Scientist: The target is the halobacterial output domain-containing protein from Halobacteriales.
Target sequence: MYEYELDDDEPPSEGIPMVVAAVEDCSLTEMTQLGKRIDPDALNRLLEEAPDDEMRVRFRYSGYGVSVTCDEVRVDEAPADFP
Starting antibody Fv, heavy chain (HC) and light chain (LC), each numbered sequentially: VH: DVQLQESGPSLVKPSQTLSLTCSVTGDSITSDDWSWIRKFPGNRLEYMGYVSYSGGTVYNPSLKSRISITRDTSKNQYYLDLNSVTTEDTATYYCANGGLEYWGQGTLVTVSA VL: DIVLTQSPATLSVTPGNSVSLSCRASQSLKLFAHWYQQKSHESPRLLIKYLIILASGIPSRFRGRGRGTRFRLSINSVETEDFGMYFCQQSLSPIYTFGGGTKLEIK

A model of the two together, with the target as the first chain:
């Protein structure tokens, strides 16, 4: 489990591939584009507009379980609660 | 297993060129970027620059007029040349890969008249 | 140049206690911060890459944390082998810079 706190001006859609690329020890250009899994603009709007950080979005990306809020990205290799 | 080893003179006179070799084993130098770092007396580390996997170079601006980093892919070696040295260039010199995960053992170079 | 300022300069600890080392950057590094250990007469050893990721072979008692311009290295239950110098380093710029170091010594 890796937990990364997003900086104030760092959109979730930028944080997710950066954390996963760091975990994979590979360049961003070698990564599957986030847009093939989830619409990055829609994700950013959803999390930005959610009241008081109540929204958490979970999905699989590049073989990892990703869980994201407006201020945090979490990455796990095979979280038990992904059916 | 990637291993790096620095070699070269341990004593250089002022105004001369400091020349060091890094020998890389366990991987091809075309597979990574390759760096030079030095540690001054008093534990200050300075990143000197790198040669990229494609042969391009990036140098610390504080050294740009004096530094050259080159490589020989057939020997799997890369090199540091630092021109016009002074006693302030006395340091332990390290070679390392681009991610600074693999380091040589370091070689102390003293600049003294 | 991105300046990294480490504090304290020296940290004395009894083995078995936990410590936290600080690094402050002159601008936000996002996750482009790294931590190294260097013992006497040894080369630097990568401990933490990209703020939060343990390097290969590094014990789980080491942990990286941070946000924006402030970064910490935590060592749970310090062991005698942990004494030495610790450096933070940024890779946001192609010309990397290092902090001035924190010496971890036995109390």
């Amino acid at each position: 489990m890796y937990e990364y706190e997003l900086d104030d001006d760092e959109p979730p859609s930028e944080g997710i591939p950066m954390v996963v690329a760091a975990v994979e020890d590979c360049s961003l250009t070698e990564m599957t584009q986030l847009g093939k899994r989830i619409d990055p603009d829609a994700l950013n709007r959803l999390l930005e507009e959610a009241p008081d950080d109540e929204m958490r979005v979970r999905f699989r990306y590049s073989g990892y379980g990703v869980s994201v809020t407006c201020d945090e990205v979490r990455v796990d290799e095979a979280p038990a609660d992904f059916p | 297993d990637v291993q790096l080893q620095e070699s070269g003179p341990s004593l250089v006179k002022p105004s001369q060129t400091l020349s060091l070799t890094c020998s890389v084993t366990g991987d091809s130098i075309t597979s990574d970027d390759w760096s030079w770092i030095r540690k001054f007396p008093g534990n200050r580390l300075e990143y000197m620059g790198y040669v990229s996997y494609s042969g391009g170079t990036v140098y610390n601006p504080s050294l740009k007029s004096r530094i050259s980093i080159t490589r020989d892919t057939s020997k799997n070696q890369y090199y540091l040349d630092l021109n016009s040295v002074t006693t302030e260039d006395t340091a332990t010199y390290y070679c390392a890969n681009g991610g600074l995960e693999y380091w040589g053992q370091g070689t102390l170079v003293t600049v003294s008249a | 140049d991105i300046v990294l300022t480490q504090s304290p300069a020296t940290l004395s600890v009894t083995p078995g206690n936990s410590v936290s080392l600080s690094c402050r950057a002159s601008q936000s590094l996002k996750l482009f911060a790294h931590w190294y250990q260097q013992k006497s007469h040894e080369s630097p050893r990568l401990l933490i890459k990209y703020l939060i990721i343990l390097a290969s072979g590094i014990p789980s008692r080491f942990r990286g944390r941070g946000r924006g311009t402030r970064f910490r290295l935590s060592i749970n239950s310090v062991e005698t082998e942990d004494f030495g110098m610790y450096f933070c380093q940024q890779s946001l710029s192609p010309i990397y810079t290092f902090g001035g170091g924190t010496k971890l010594e036995i109390k």
All structures and outcomes discussed here are computed predictions; none has been measured in an experiment.
The first trial combines three LC replacements, p.Lys30Tyr in CDR-L1 with p.Ile52Glu and p.Ile53Trp in CDR-L2. What do the old residues touch, and what happens?

Colleague: LC Lys30 packs against target Glu10 and Met18, LC Ile52 against Tyr2 and Tyr4, and LC Ile53 against Tyr2, Ala22 and Val23. The trio far underperforms the starting design in silico, so the start remains the current lead. The model gives no reliable placement, so new contacts can't be read. One likely factor is LC Glu52, which brings negative charge to a greasy contact beside the target's acidic strand.

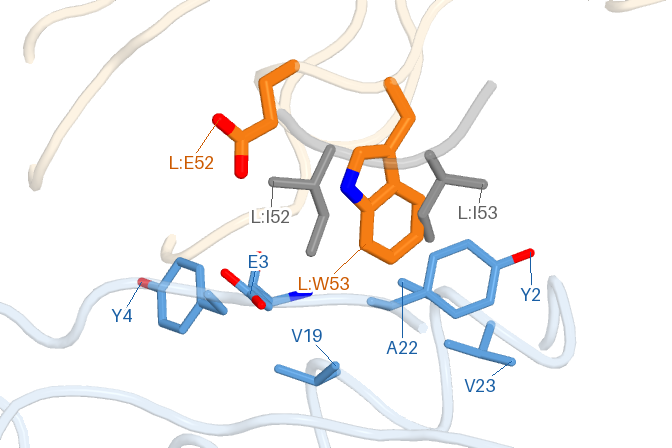
LC p.Ile53Trp and p.Ile52Glu near target Tyr2, Tyr4, Ala22 and Val23, with the old side chains gray, the new ones orange and the target's residues blue. Each close-up shows one of several predicted models, with close polar atoms joined by dashes; some don't hold up in repeat predictions, and the text doesn't count them.

Scientist: Next come LC p.Phe32Met in CDR-L1, and p.Tyr50Arg and p.Leu51Phe in CDR-L2.

Colleague: In the lead, LC Phe32 packs on target Met18, LC Tyr50 on Ala22 and LC Leu51 on Tyr4. The modelled interface deteriorates, and the lead stays. Yet LC Arg50 gains a salt bridge with target Asp25 and a hydrogen bond to the backbone of Cys26, while LC Phe51 still covers Tyr4. Nearby, LC Arg67 pairs with Asp7, and LC Gly66 and Gly68 form backbone hydrogen bonds with Glu5 and Tyr4. Against that, LC Met32 has no steady contact, LC Ser28 loses its hydrogen bond to Asp7, and LC Ile52 leaves Tyr4. Perhaps the new polar contacts don't repay those losses.

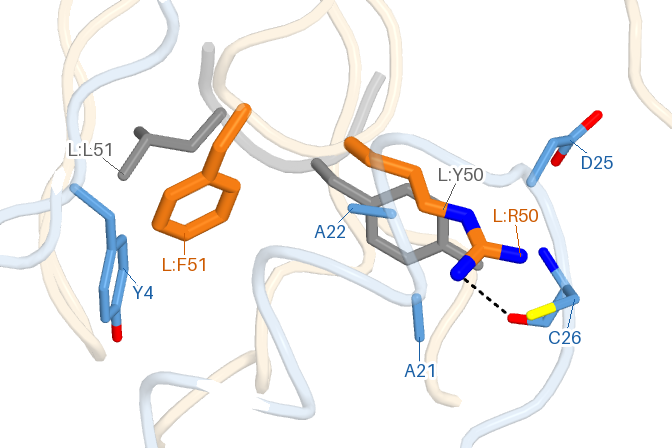
LC p.Tyr50Arg and p.Leu51Phe, drawn with target Tyr4, Ala22, Asp25 and Cys26.

Scientist: Then LC p.Leu31Ser, p.Lys49Ser and p.Ile52Val together?

Colleague: LC Leu31, in CDR-L1, packs on target Tyr4, Met18 and Val19. LC Lys49, a framework residue, forms a salt bridge with Asp25, and LC Ile52 covers the two tyrosines. This version is expected to be a far weaker binder, and the lead is unchanged. No trustworthy pose emerges. Serine is too small and polar to replace leucine's greasy surface, and at position 49 it has no charge to offer Asp25; either could contribute.

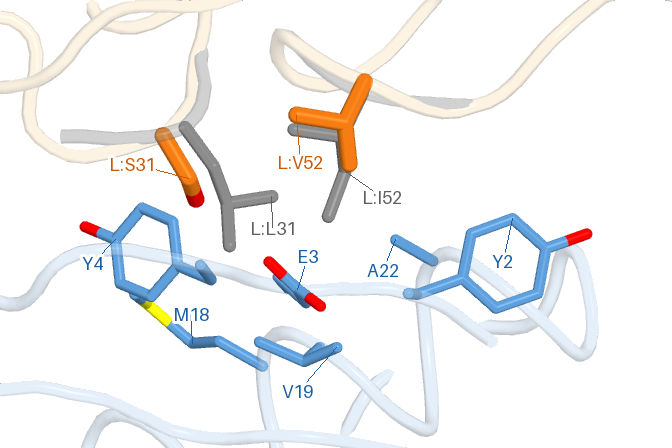
LC p.Leu31Ser and p.Ile52Val laid onto the earlier design's pose, with target Tyr2, Tyr4, Met18 and Val19.

Scientist: What about HC p.Glu101Lys in CDR-H3, with LC p.Leu31Trp and p.Ile52Met?

Colleague: HC Glu101 sits close to target Asp25, an unfavorable pairing of like charges. LC Leu31 and Ile52 make the greasy contacts already described. In silico the combination underperforms by a wide margin, leaving the lead in place. The new side chains can't be placed with confidence. Tryptophan's bulk may not fit where leucine sat, but the trial can't separate that from the other changes.

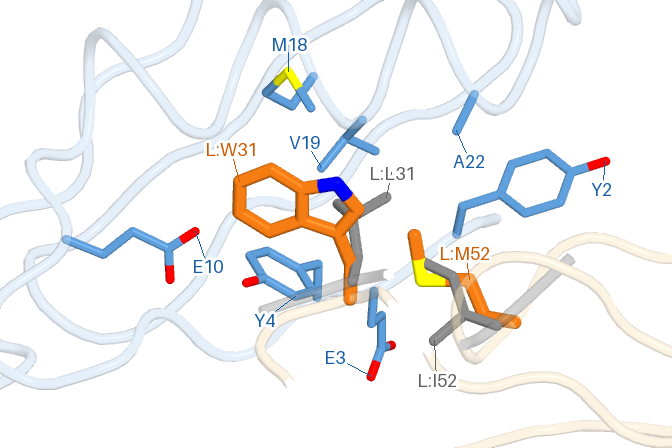
LC p.Leu31Trp and p.Ile52Met beside target Tyr2, Tyr4, Met18 and Val19.

Scientist: And LC p.Leu31Phe, p.Phe32Met and p.Ile52Phe?

Colleague: All three old residues lie on the greasy patch: LC Leu31 on target Tyr4, Met18 and Val19, LC Phe32 on Met18, and LC Ile52 on Tyr2 and Tyr4. The modelled interaction gets much weaker, and the lead holds. Again the pose is unreliable. All the replacements are hydrophobic, so greasiness alone is evidently not enough; size or shape may matter.

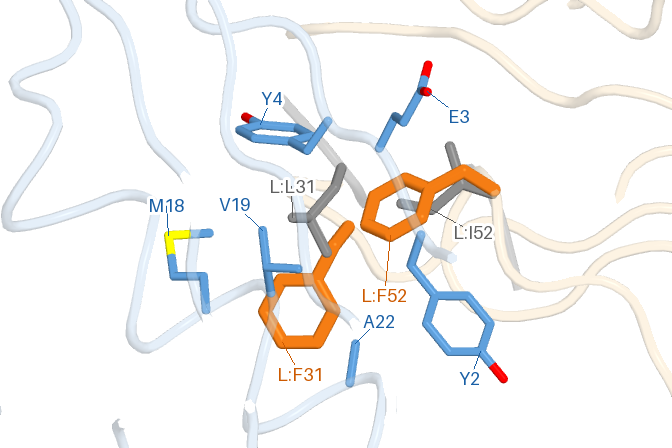
LC p.Ile52Phe and p.Leu31Phe, with target Tyr2, Tyr4, Met18 and Val19 among the residues drawn.

Scientist: Now a single replacement, LC p.Ser28Lys in CDR-L1.

Colleague: LC Ser28 makes a hydrogen bond to target Asp7. With lysine there, the design outperforms the lead in silico and becomes the current lead. LC Lys28 packs on Asp7 and forms salt bridges with Asp7 and Asp9, while LC Leu31 also reaches Ala22. The likely reason is charge: a positive side chain suits this acidic loop.

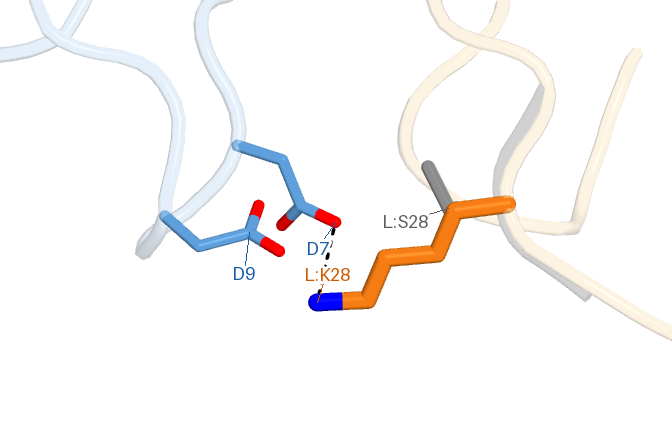
LC p.Ser28Lys facing target Asp7 and Asp9.

Scientist: On that background, HC p.Glu101Arg joins LC p.Lys30Leu, p.Leu31Lys and p.Lys49Arg.

Colleague: HC Glu101 is still near target Asp25, and LC Lys49 still pairs with that aspartate. LC Lys30 now packs on Met18 alone, and LC Leu31 on Tyr4, Met18, Val19 and Ala22. The modelled interface deteriorates severely, so the Lys28 design stays in the lead. No contacts can be assigned with confidence. LC Lys31 would put a charge on a largely hydrophobic patch, a plausible problem among four simultaneous changes.

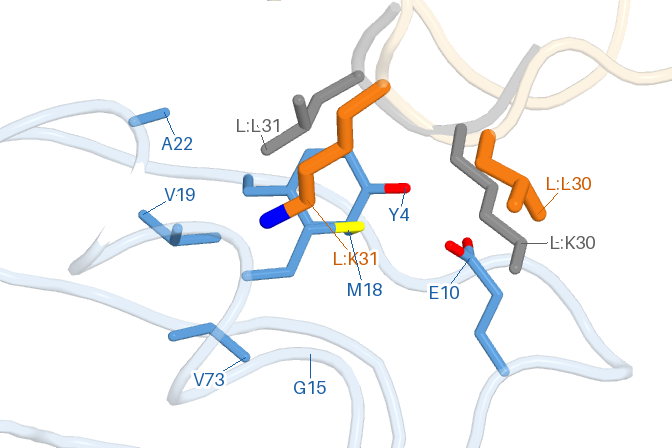
LC p.Leu31Lys and p.Lys30Leu laid onto the earlier design's pose, near target Tyr4, Met18, Val19 and Ala22.

Scientist: Next, LC p.Phe32Tyr, p.Lys49Pro, p.Ile52Glu and p.Ile53Tyr.

Colleague: Those positions supply packing on target Met18, the salt bridge with Asp25, packing on Tyr2 and Tyr4, and packing on Tyr2, Ala22 and Val23, respectively. The foursome is predicted to bind far more weakly, and the lead doesn't move. Its pose is too uncertain to interpret. Proline can't supply lysine's charge, and LC Glu52 again brings an acid to the tyrosines; the blame can't be divided between them.

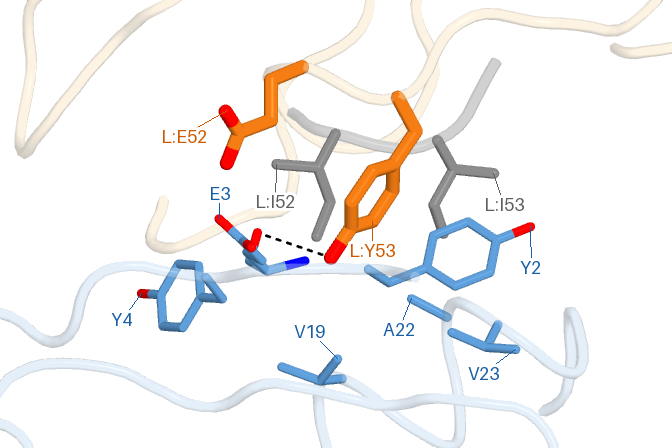
LC p.Ile53Tyr and p.Ile52Glu, shown with target Tyr2, Tyr4, Ala22 and Val23.

Scientist: LC p.Lys30Arg, p.Leu31Ser and p.Leu51Phe?

Colleague: LC Lys30 rests on target Met18, LC Leu31 on Tyr4, Met18, Val19 and Ala22, and LC Leu51 on Tyr4. The result falls far below the lead in silico, and nothing is carried forward. The model offers no dependable arrangement. Loss of leucine's hydrophobic surface at position 31 is a reasonable suspect, though not an isolated one.

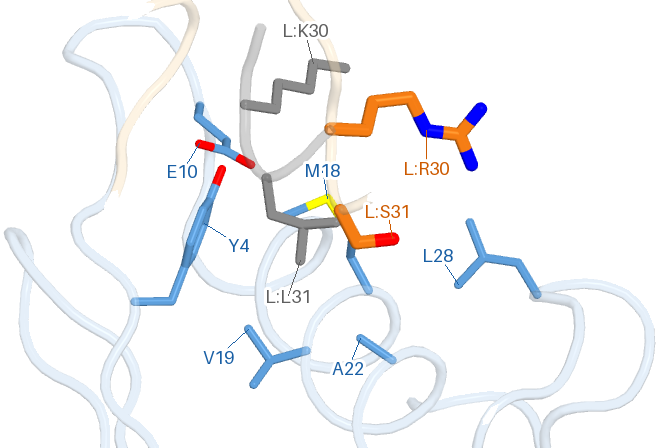
LC p.Leu31Ser and p.Lys30Arg around target Tyr4, Glu10, Met18 and Val19.

Scientist: Then LC p.Leu31Glu, p.Phe32Ile and p.Ile53Val.

Colleague: LC Leu31 and Phe32 share target Met18, with leucine also reaching Tyr4, Val19 and Ala22; LC Ile53 covers Tyr2, Ala22 and Val23. This is expected to be a much weaker binder, so the lead survives. Its contacts can't be trusted. A negative charge at position 31 would suit neither the greasy patch nor the acidic surroundings.

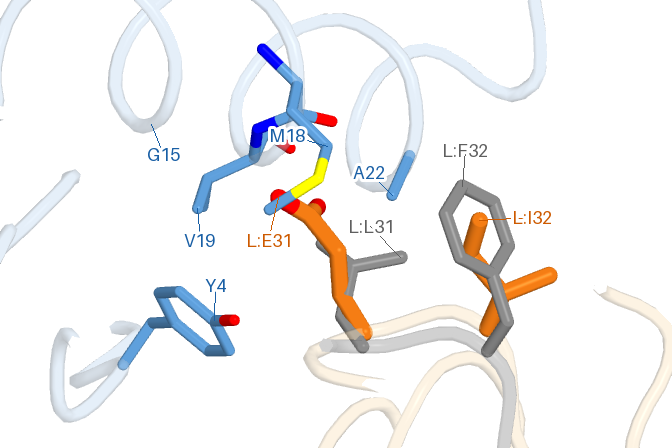
LC p.Leu31Glu and p.Phe32Ile laid onto the earlier design's pose, with target Tyr4, Met18, Val19 and Ala22.

Scientist: What follows from HC p.Glu101Lys with LC p.Lys28Ser, p.Lys30Arg and p.Pro94Glu, the last in CDR-L3?

Colleague: HC Glu101 lies near target Asp25, LC Lys28 bridges to Asp7 and Asp9, LC Lys30 packs on Met18, and LC Pro94 has no steady target contact. The set underperforms the lead, which remains. LC Ser28 goes back to a hydrogen bond with Asp7, LC Arg30 packs on Glu10 and Met18, and LC Arg67 gains a hydrogen bond to the backbone of Leu6. Neither HC Lys101 nor LC Glu94 makes steady contact. Losing the salt bridges at position 28 probably hurts.

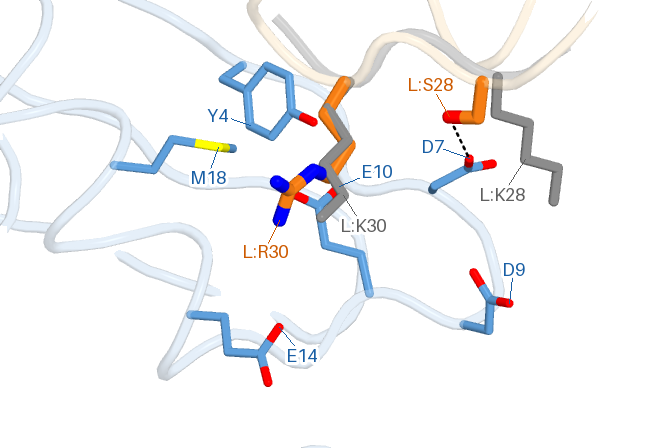
LC p.Lys30Arg and p.Lys28Ser with target Asp7, Asp9, Glu10 and Met18.

Scientist: LC p.Phe32Tyr returns, now with p.Ser93Thr and p.Tyr96Phe in CDR-L3.

Colleague: LC Phe32 packs on target Met18; the other two have no steady contact with the target. Here the modelled interaction gets stronger, and all three replacements enter the current lead. LC Tyr32 keeps the Met18 packing, and positions 93 and 96 still make no steady contact. The contacts don't explain the gain, nor can it be assigned to one change.

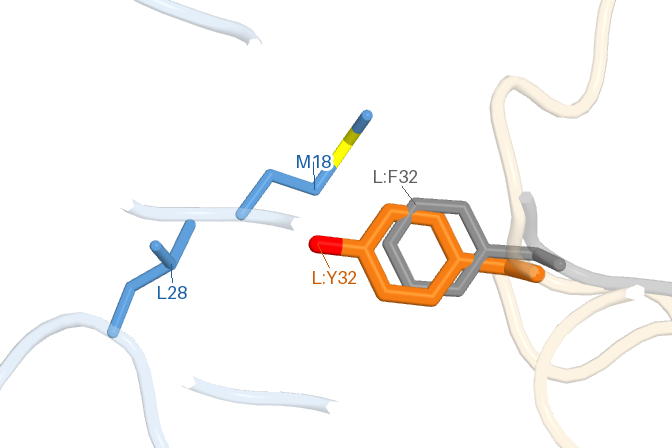
LC p.Phe32Tyr beside target Met18 and Leu28.

Scientist: And LC p.Tyr32Val alone?

Colleague: It removes the aromatic ring packed on target Met18. The design far underperforms in silico, so tyrosine stays. LC Val32 makes no steady contact, LC Leu31 loses Ala22 and LC Ile52 loses Tyr4. New contacts do appear: LC Lys30 with Glu10, and salt bridges from LC Arg63 to Glu3 and LC Arg67 to Asp8. Valine is probably too small to hold the Met18 contact.

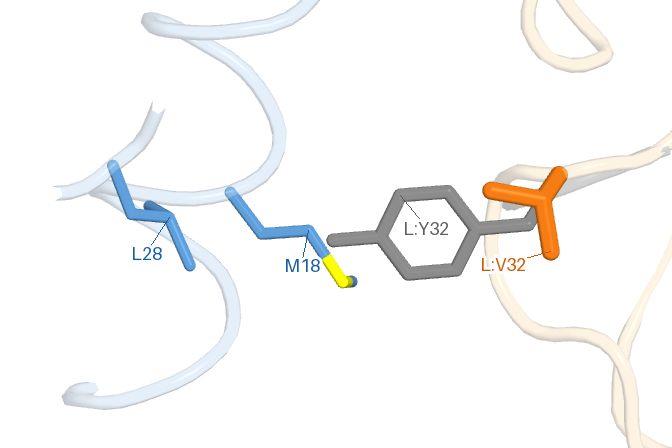
LC p.Tyr32Val, with target Met18 and Leu28 drawn.

Scientist: LC p.Lys30Phe, p.Tyr32Asn and p.Leu51Glu?

Colleague: LC Lys30 and Tyr32 both pack on target Met18, and LC Leu51 packs on Tyr4. The modelled interface deteriorates, and the lead persists. LC Phe30 only grazes Glu10 and Met18, LC Glu51 has just a marginal touch on Tyr4, and LC Asn32 has no steady contact. LC Leu31 and Ile52 also lose Ala22 and Tyr4, respectively. LC Tyr50 gains packing and a hydrogen bond with Asp25, and LC Arg67 a salt bridge with Asp8. Less hydrophobic cover at positions 32 and 51 is a likely cost.

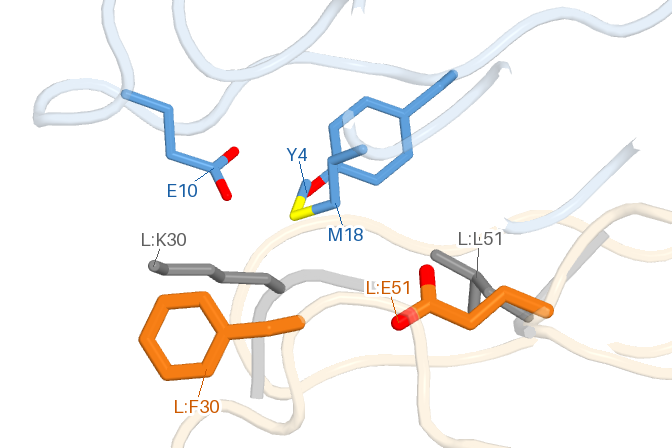
LC p.Lys30Phe and p.Leu51Glu near target Tyr4, Glu10 and Met18.

Scientist: Now mostly HC: p.Asp33Asn in CDR-H1, p.Tyr53Ser in CDR-H2 and p.Glu101Lys in CDR-H3, plus LC p.Ala33Leu in CDR-L1.

Colleague: Only HC Glu101 is noted near the target, facing the like charge of Asp25; the other three make no steady contact. The combination outperforms the lead and replaces it. None of the new residues gains a steady target contact. Relief of the repulsion at Asp25 may help, but the four changes aren't separated.

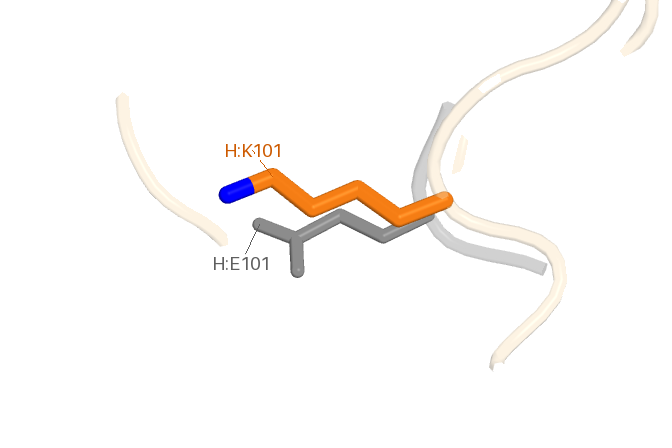
HC p.Glu101Lys, with no target residue close enough to be drawn.

Scientist: Back to one position: LC p.Tyr32Ile.

Colleague: LC Tyr32 still packs on target Met18. With isoleucine, the design is expected to be a weaker binder, and the lead keeps its tyrosine. LC Ile32 makes no steady contact, although LC Arg67 gains packing on Asp7. An aromatic side chain seems to suit Met18 better than a branched aliphatic one.

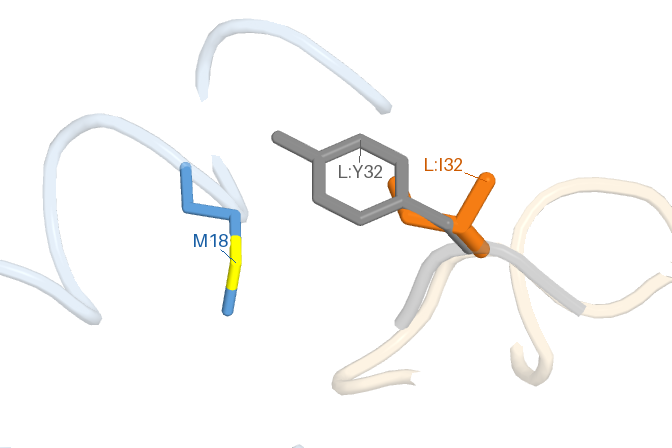
LC p.Tyr32Ile and target Met18.

Scientist: And LC p.Lys30Trp, p.Tyr50Asp and p.Leu51Ile?

Colleague: These residues pack on target Met18, Ala22 and Tyr4, respectively. The trio far underperforms in silico, and the lead is retained. No reliable pose is available. LC Asp50 would bring negative charge towards Asp25, a plausible but unisolated cause.

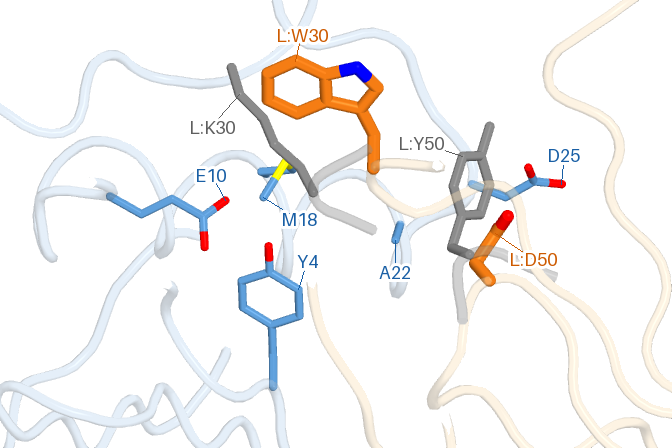
LC p.Tyr50Asp and p.Lys30Trp, with target Met18, Ala22 and Asp25 among the residues drawn.

Scientist: Which design ends up best overall?

Colleague: The one from the trial with the three HC replacements and LC p.Ala33Leu. It also carries LC p.Ser28Lys, p.Phe32Tyr, p.Ser93Thr and p.Tyr96Phe, and is predicted to be far better than the start.
Final design: VH: DVQLQESGPSLVKPSQTLSLTCSVTGDSITSDNWSWIRKFPGNRLEYMGYVSSSGGTVYNPSLKSRISITRDTSKNQYYLDLNSVTTEDTATYYCANGGLKYWGQGTLVTVSA VL: DIVLTQSPATLSVTPGNSVSLSCRASQKLKLYLHWYQQKSHESPRLLIKYLIILASGIPSRFRGRGRGTRFRLSINSVETEDFGMYFCQQSLTPIFTFGGGTKLEIK

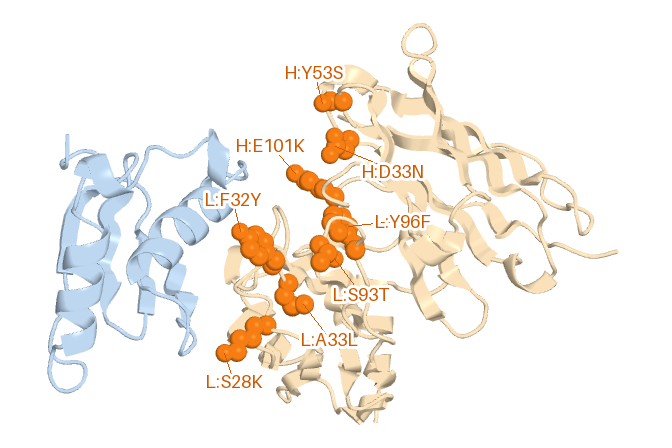
The whole final complex, target pale blue and binder pale orange, with the side chains that differ from the start as orange spheres.

Scientist: So what does this target want from a binder?

Colleague: The predictions favor a light chain that pairs greasy contacts with positive charge. LC Leu31, Leu51, Ile52 and Ile53 cover target Tyr2, Tyr4, Met18, Val19, Ala22 and Val23. Every replacement there sits in an underperforming combination, so keeping these aliphatic residues is the safer choice, though no single change proves it. Position 32 is clearer: Phe and Tyr hold Met18, while Ile and Val, each tested alone, lose it and underperform.

Around that patch, positive charge answers the target's acids. LC Lys28 is the best-supported case, improving the prediction by itself through Asp7 and Asp9. LC Lys49 pairs with Asp25, and LC Arg67, never replaced, pairs with Glu5 and Asp7 in the final model. LC Lys30 packs on Met18, and no substitute there appears in a winning combination.

What to avoid is acid facing acid, and charged or small polar side chains on the greasy patch. HC Glu101 near Asp25 looks unhelpful, but its change to lysine appears in both better and worse combinations, so that lesson stays tentative. Extra contacts aren't enough either: LC Arg50 gains a salt bridge with Asp25 in a design that still underperforms.